# Shaping a nanobody against the putative monooxygenase ycnE

Target, ycnE from Bacillota: MITIIAKFNVLNGSVDEFKKCAVNVVRDTRKEKGNLAYKIYQSREDATKFTFIEEWLNDTAIEQHNNAKHFLQFLEDIKPLTEGDVQIEQLIKVPSVFC

Starting nanobody, numbered sequentially along its chain: EVQLVESGGGLVKPGGSLRLSCAASGLNVRVMNMAWFRQAPGKEREFVSAIAFLDRTSYARSVKGRFTISRDNAKNSLYLQMNSLRAEDTAVYYCAAVSYLRFTTDPNEYDYWGQGTLVTVSS

Predicted starting complex, target first:
């Protein structure tokens, strides 16, 4: 199980359009067999900052998502709506520990 | 199975231009962070330019304003337009790729590499 955190900076005038694109890709991504969770969040402190929190079964699931038409379309649609770097981190859950 | 094949290198006079190409197979450039690195004789491989997914670009200070990186998703290819070439630009130029899930200018962090194309800038 792999967790992905992806953070986007959205242009000030593009927030509503970005939300529309994000809702669509979330809906289609949740239909993918290897997707365990796919959620979009807006920062409480800055309305132009958005975070996807994603859970994937394995690397094969992520690869299939990367080639999916809905994801590729999402990337094209948001390119003019966003600025700066996209911050992405891949995470593995730390199992329960005694210390 | 993954191949990156550079082309477009050659001999050019100072002030001239070249366009490098990198044809990809076995991976999809749309979902990769792509970069150019170069290595001059007797030097370490150095960062030249990168294009992140969503087409955000970065450049080494020494090439900024003279070089332009671009990507053609339909042709699954990466390009480097090199203008105002100087003798210090003489090097083997390498195309490199890493998953869009990681962004870096450190050559040791890139997973896929081409074989390189030689650019010689000489009178």
């Amino acid at each position: 199980m792999i967790t992905i955190i992806a953070k986007f900076n959205v242009l000030n005038g593009s927030v509503d359009e970005f939300k529309k694109c994000a809702v669509n890709v979330v809906r289609d991504t949740r239909k993918e067999k290897g997707n365990l969770a796919y959620k979009i969040y807006q920062s409480r402190e800055d309305a132009t900052k958005f975070t996807f929190i994603e859970e994937w079964l394995n690397d094969t699931a992520i690869e299939q998502h990367n080639n999916a038409k809905h994801f590729l379309q999402f990337l094209e649609d948001i390119k003019p709506l966003t600025e700066g770097d996209v911050q992405i981190e891949q995470l593995i859950k730390v199992p329960s520990v005694f210390c | 199975e993954v191949q990156l094949v550079e082309s477009g290198g050659g001999l050019v006079k100072p002030g001239g231009s070249l366009r490098l190409s990198c044809a990809a197979s076995g991976l999809n450039v749309r979902v990769m962070n792509m970069a150019w690195f170069r290595q001059a004789p007797g030097k370490e491989r150095e960062f030249v330019s990168a294009i992140a997914f969503l087409d955000r670009t970065s450049y080494a200070r020494s090439v900024k304003g003279r070089f332009t990186i671009s990507r053609d998703n339909a042709k699954n290819s990466l390009y480097l337009q090199m203008n105002s070439l100087r003798a210090e630009d003489t090097a083997v130029y390498y195309c490199a790729a890493v998953s869009y899930l990681r962004f870096t200018t450190d050559p040791n962090e890139y997973d896929y590499w081409g074989q390189g194309t030689l650019v010689t800038v000489s009178s």

All structures and binding effects described here are computed predictions, not laboratory measurements.

## CDR3 and CDR1 near target N66 and N67

Q: Does the binder's Y100V variant show enhanced predicted affinity over the starting design?

A: No, it is diminished. Binder Y100, in CDR3, hydrogen-bonds to target N66 and rests against target N66, F71 and I88. With valine, the candidate has no reliable placement on the target, probably because the short side chain cannot span that surface. The starting design remains the template, meaning the best design so far, on which each candidate is built.

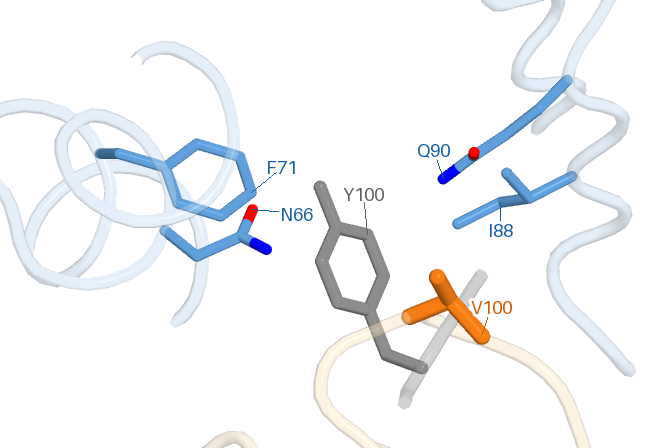
Y100V near target N66, F71, I88 and Q90, with the old side chain in gray, the new one in orange and target residues in blue. The close-ups each come from a single predicted structure, whose polar contacts are dashed; only those that persist from model to model count as bonds in the text.

Q: After the Y100M replacement, does predicted binding go down?

A: No, it stays about level. Methionine gives up the hydrogen bond and the contact with target I88, but still lies against target N66 and F71. This suggests that reach and nonpolar bulk matter more here than the tyrosine hydroxyl. The template keeps Y100.

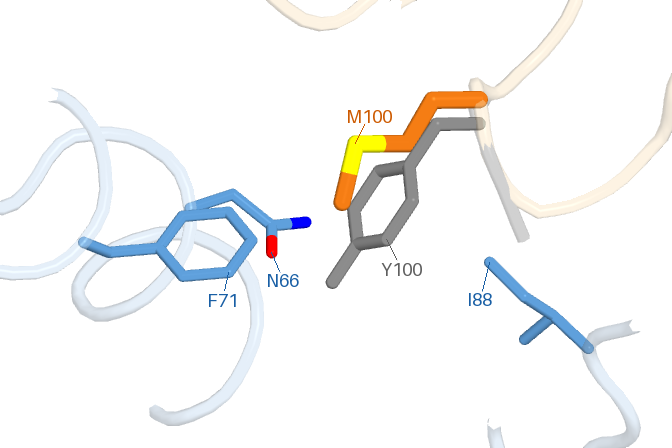
Y100M beside target N66, F71 and I88.

Q: After V31T, is the binder expected to attach better than before?

A: No, less well. Binder V31, in CDR1, touches target N66, and the threonine candidate yields no dependable complex. The two side chains are nearly the same shape, so the likely cost is a polar hydroxyl where a methyl group sat.

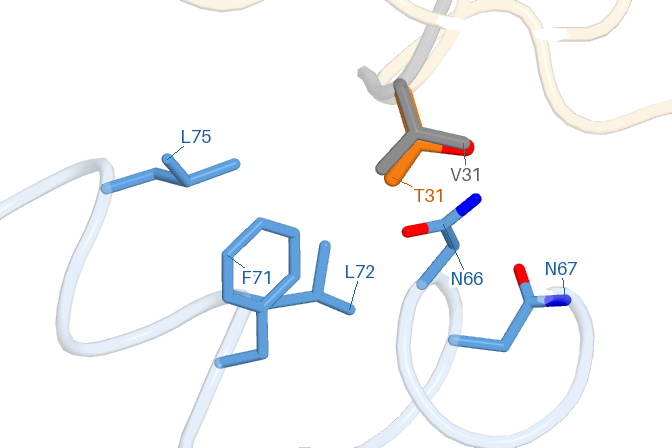
V31T among target N66, N67, F71, L72 and L75.

Q: Does N28Y leave computed binding unchanged?

A: No, it goes down. The small amide of binder N28, also in CDR1, hydrogen-bonds to target N67. A bulky tyrosine may be unable to reproduce that short polar link, although the candidate's position is too uncertain to confirm it.

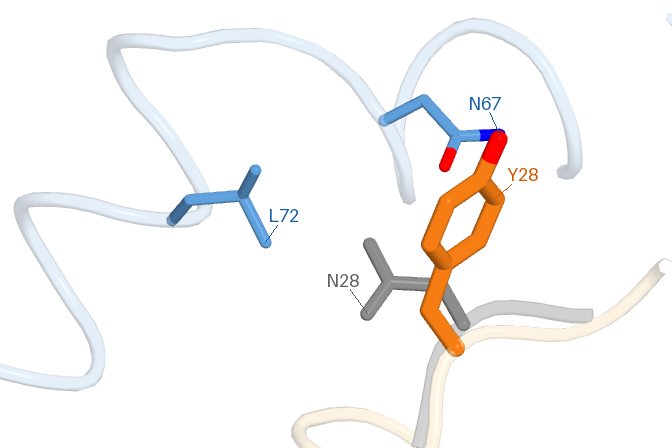
N28Y laid onto the template's pose, with target N67 and L72.

## CDR2 and CDR3 along the target's helix, loop and strands

Q: Would L54Y be a gain or a loss for predicted binding?

A: A loss. Binder L54, in CDR2, nestles among target L75, I78 and V86, a hydrophobic patch between a helix and a loop. No trustworthy arrangement emerges with tyrosine, whose larger, polar-tipped ring plausibly fits this space less well than leucine.

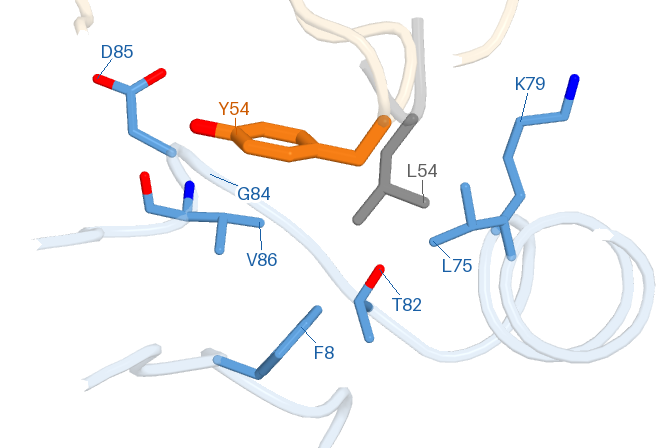
L54Y overlaid on the template's pose, near target F8, L75, K79, T82 and V86.

Q: Does the L101E variant show enhanced modelled affinity over the template?

A: No, it is diminished. Binder L101, in CDR3, covers the target's strand residues I4, I88 and Q90. How the glutamate candidate sits is unresolved, but pulling a charge out of water to lie against isoleucines is generally costly, which may explain the drop.

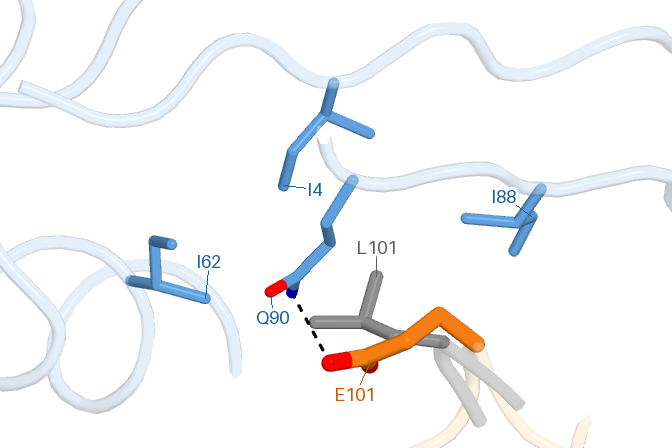
L101E with target I4, I62, I88 and Q90.

Q: After D55Y, does predicted binding go down?

A: Yes, it does. Binder D55, in CDR2, lies against target K79 and forms a salt bridge with it. Tyrosine has no negative charge to offer the lysine. That is the probable cause, though the candidate gives no settled structure to inspect.

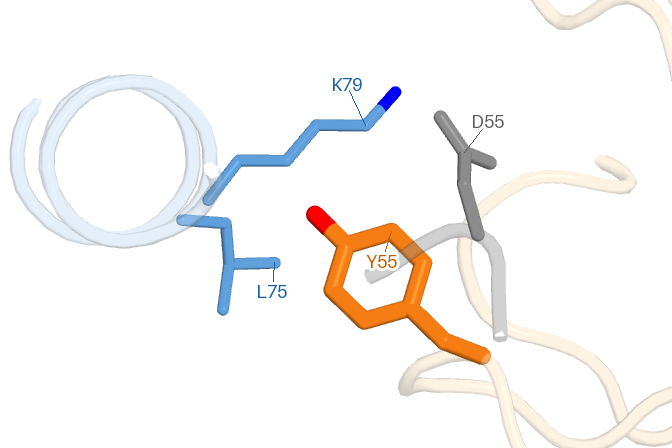
D55Y next to target L75 and K79.

Q: After F103Q, is the binder predicted to attach better than before?

A: Yes, better. Binder F103, in CDR3, has no lasting contact with the target, whereas glutamine hydrogen-bonds to the backbone of target V86. Its amide appears to turn an idle position into a polar anchor, outweighing the loss of contact between binder L54 and target I78. F103Q joins the template.

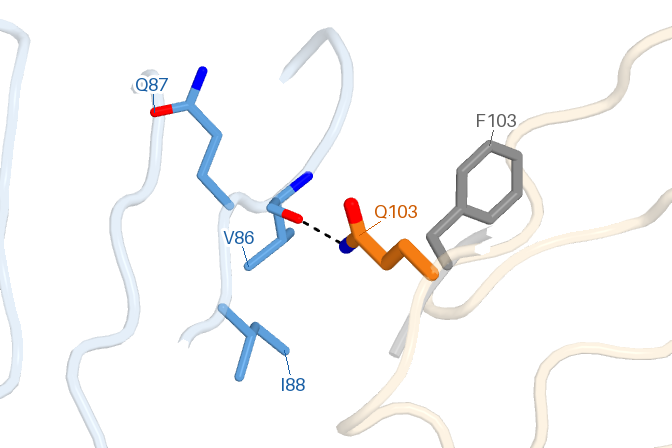
F103Q alongside target V86, Q87 and I88.

Q: Does L54V leave predicted binding unchanged?

A: No, it falls sharply. In the current template, binder L54 touches target L75 and V86, while the valine candidate cannot be placed with confidence. Valine is also hydrophobic, but it is shorter and branches closer to the backbone. The patch seems to need leucine's reach and shape as well as its nonpolar character.

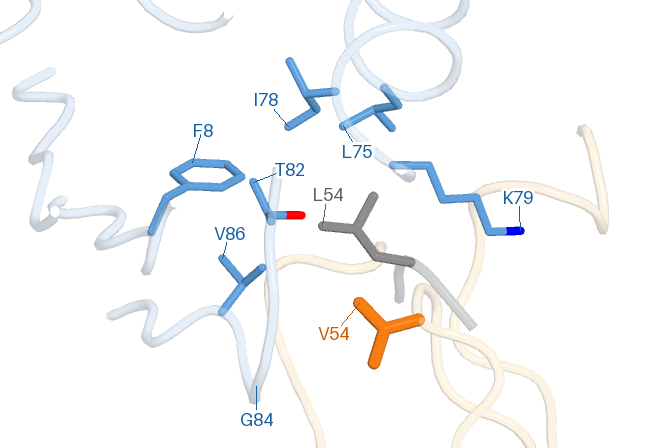
L54V facing target F8, L75, I78, K79 and V86.

## CDR1 and CDR2 from target L72 to V86

Q: Would R30Q be a gain or a loss for computed binding?

A: A gain. Binder R30, in CDR1, simply leans on target L72. Glutamine keeps that contact and adds hydrogen bonds to the backbone of target L72 and to target E76, although binder V31 loses a contact with target F71. The shorter amide seems better placed than arginine's long arm to meet the polar groups of this helix. R30Q is carried forward with F103Q.

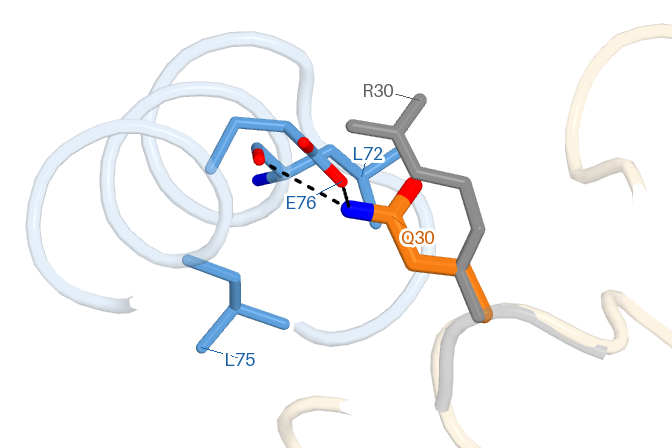
R30Q beside target L72, L75 and E76.

Q: Does the L54F variant show enhanced predicted affinity over the template?

A: No, it is greatly diminished. Binder L54 now contacts target F8, L75 and V86, and phenylalanine keeps these while adding target I78. Nearby, however, binder R56 loses its hydrogen bonds to target T82, including the backbone link, and its contact with target E83, touching target D85 instead. The larger ring apparently shifts CDR2, so extra packing at one position costs its neighbor a polar network.

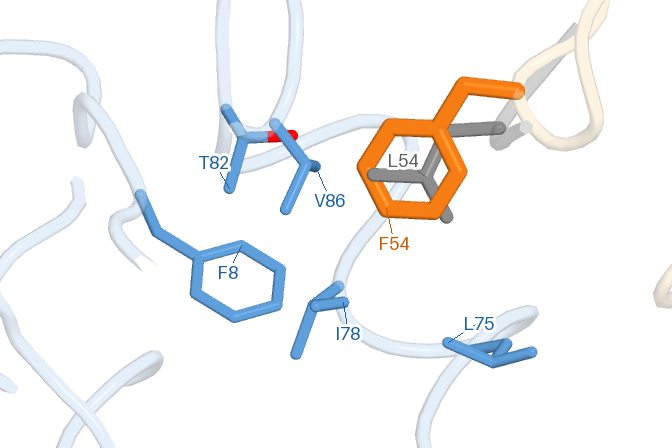
L54F among target F8, L75, I78, T82 and V86.

Q: After S58K, does modelled binding go down?

A: No, it stays roughly level. Binder S58, in CDR2, makes no consistent contact, and lysine only grazes target D85. Opposite charges probably contribute little when they meet so loosely. The template keeps S58.

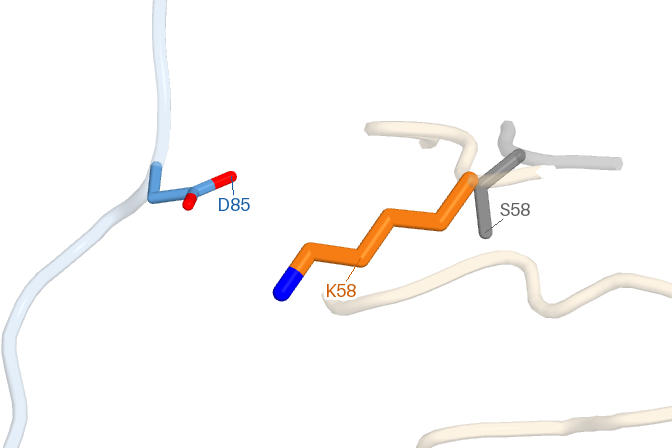
S58K with target D85.

Q: After D55K, is the binder expected to attach better than before?

A: No, far less well. The replacement removes the binder's salt bridge to target K79, and no convincing complex results. A positive charge facing that lysine would be repelled. Taken with D55Y, this points to the negative charge as the useful feature of binder D55.

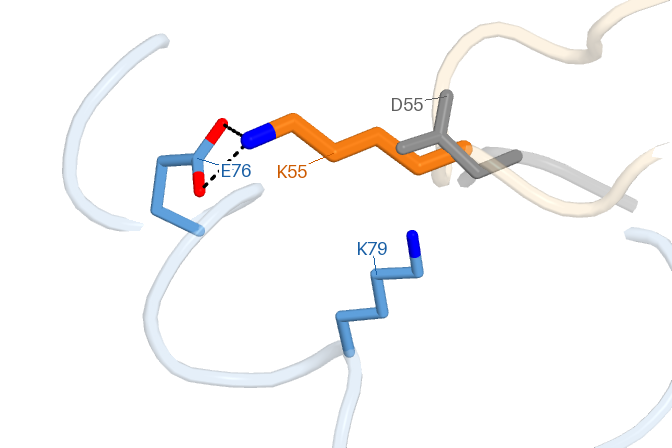
D55K near target E76 and K79.

Q: Does Q30Y leave predicted binding unchanged?

A: No, it drops steeply. Tyrosine still hydrogen-bonds to target E76, but it rests on target L75 and gives up both the packing and the backbone hydrogen bond at target L72. Target F71 also changes partners, gaining binder F53 and losing binder Y100. Neither arginine nor tyrosine makes glutamine's backbone bond, which may be what sets the amide apart.

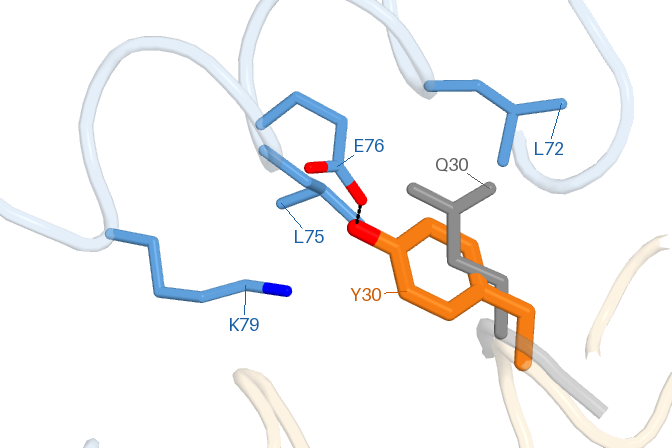
Q30Y alongside target L72, L75, E76 and K79.

## The nonpolar surface around target F71 and I88

Q: Would F53Y be a gain or a loss for predicted binding?

A: A large loss. Binder F53, in CDR2, sits against target L75, V86 and I88. Of these, tyrosine retains only I88, and binder Y100 again parts from target F71. The added hydroxyl probably brings unwelcome length and polarity to a snug hydrophobic site.

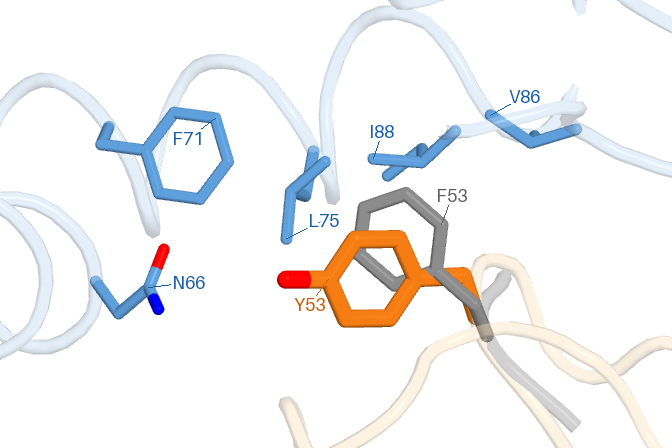
F53Y amid target N66, F71, L75, V86 and I88.

Q: Does the L101Y variant show enhanced computed affinity over the template?

A: No, it is diminished. In this template binder L101 touches target Q90. Tyrosine reaches target I88 as well, but neighboring binder Y100 comes away from target F71. The ring may unsettle CDR3, and with L101E this suggests a preference for a medium-sized nonpolar side chain.

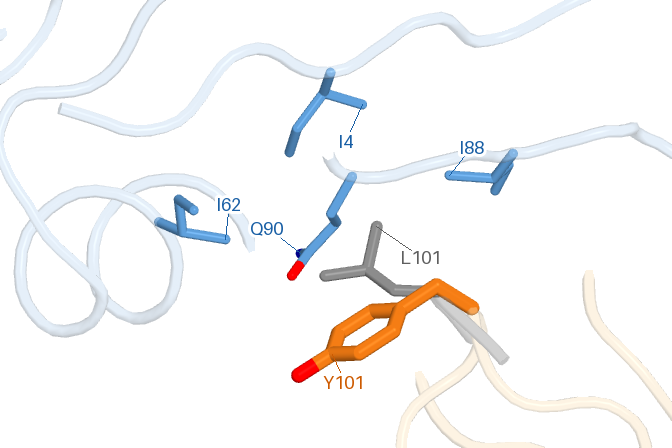
L101Y near target I4, I62, I88 and Q90.

Q: With V31T made on the current template, does predicted binding go down?

A: Yes, as it does on the starting design. This time the candidate can be placed: threonine touches target F71, whereas valine touches target N66. That exchange alone does not explain the drop, though a hydroxyl may be poorly suited beside the aromatic ring.

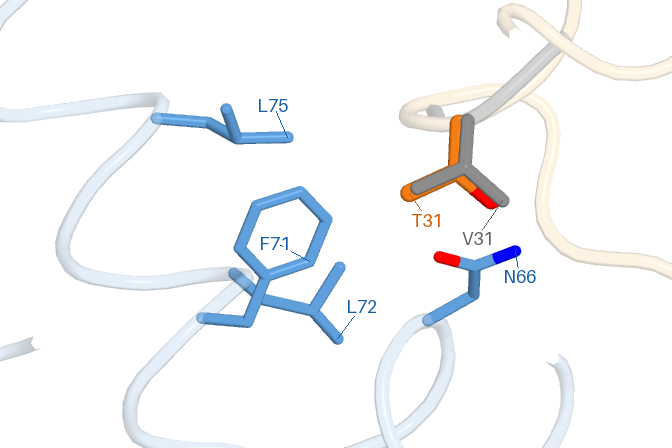
V31T with target N66, F71, L72 and L75.

Q: After F53L, is the binder predicted to attach better than before?

A: Yes, better. Leucine holds on to target L75 and V86 and lets go of target I88. Meanwhile binder V31 gains contact with target F71, and binder L54 with target K79. A smaller side chain that is still nonpolar seems to let the surrounding residues settle closer. F53L enters the template.

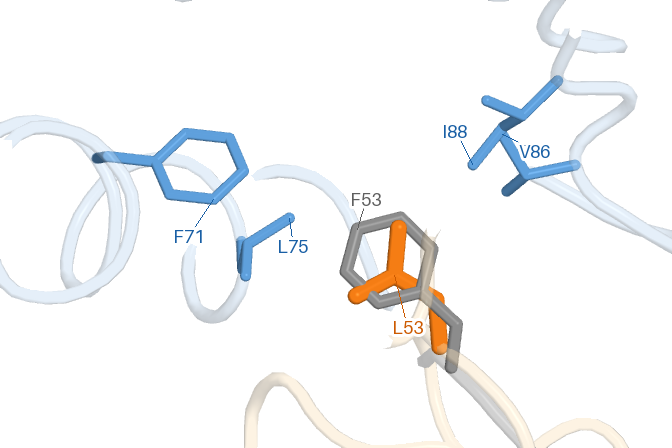
F53L facing target F71, L75, V86 and I88.

Q: Does V31Y leave modelled binding unchanged?

A: No, it goes down. Binder V31 now rests on target F71. Tyrosine leaves that ring, lies against target N66 and N67, and hydrogen-bonds to target E63 and N67. Such bonds compete with water and may not repay the loss of a compact nonpolar fit. The template keeps V31.

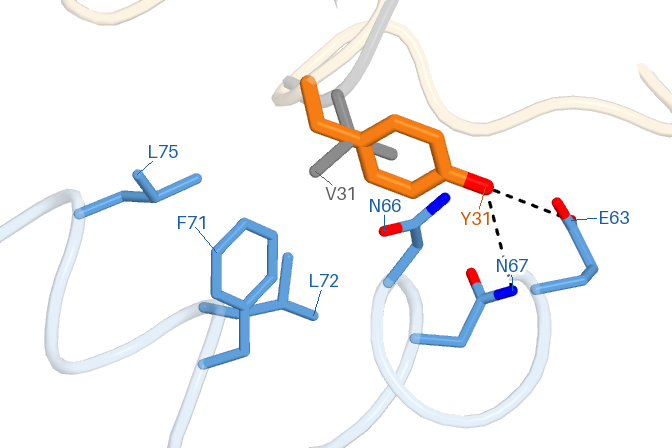
V31Y among target E63, N66, N67 and F71.

## The whole interface

The best design is F103Q+R30Q+F53L. Its predicted binding is far better than that of the starting design, and its interface is modelled with confidence.

Final sequence: EVQLVESGGGLVKPGGSLRLSCAASGLNVQVMNMAWFRQAPGKEREFVSAIALLDRTSYARSVKGRFTISRDNAKNSLYLQMNSLRAEDTAVYYCAAVSYLRQTTDPNEYDYWGQGTLVTVSS

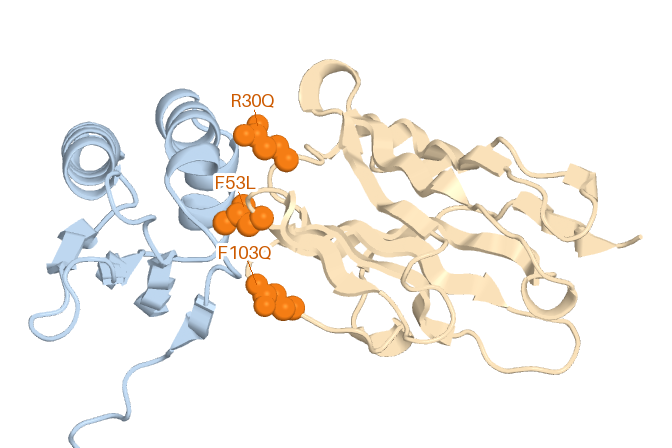
The final complex, with the target in pale blue, the binder in pale orange and the side chains that differ from the start as orange spheres.

## What ycnE wants from a binder

The predictions favor a hydrophobic center of modestly sized side chains. Binder L53 and L54 share target L75 and V86, and L54 also reaches target F8, I78 and K79. Binder V31 meets target F71, and binder L101 covers target I4 and Q90. Binder position 100 appears to need enough length to lie across target N66 and F71, which tyrosine and methionine supply about equally well.

Around that center, they favor well-placed polar groups: glutamine at binder position 30 for the target's L72 backbone and E76, glutamine at 103 for the target's V86 backbone, and a negative charge at 55 for target K79. Binder R56 ties down the target loop from T82 to G84, and the binder's framework residue N73 also hydrogen-bonds to target E76, though neither is tested by replacement.

The predictions argue against aromatic rings at binder positions 53 and 54, tyrosine at 28, 30, 31, 55 or 101, and shortening 54 or 100 to valine. They also disfavor threonine at 31, a negative charge at 101 and a positive charge at 55. Added contacts alone are a poor guide, since the favored side chains tend to be those that fit their own site and leave their neighbors well seated.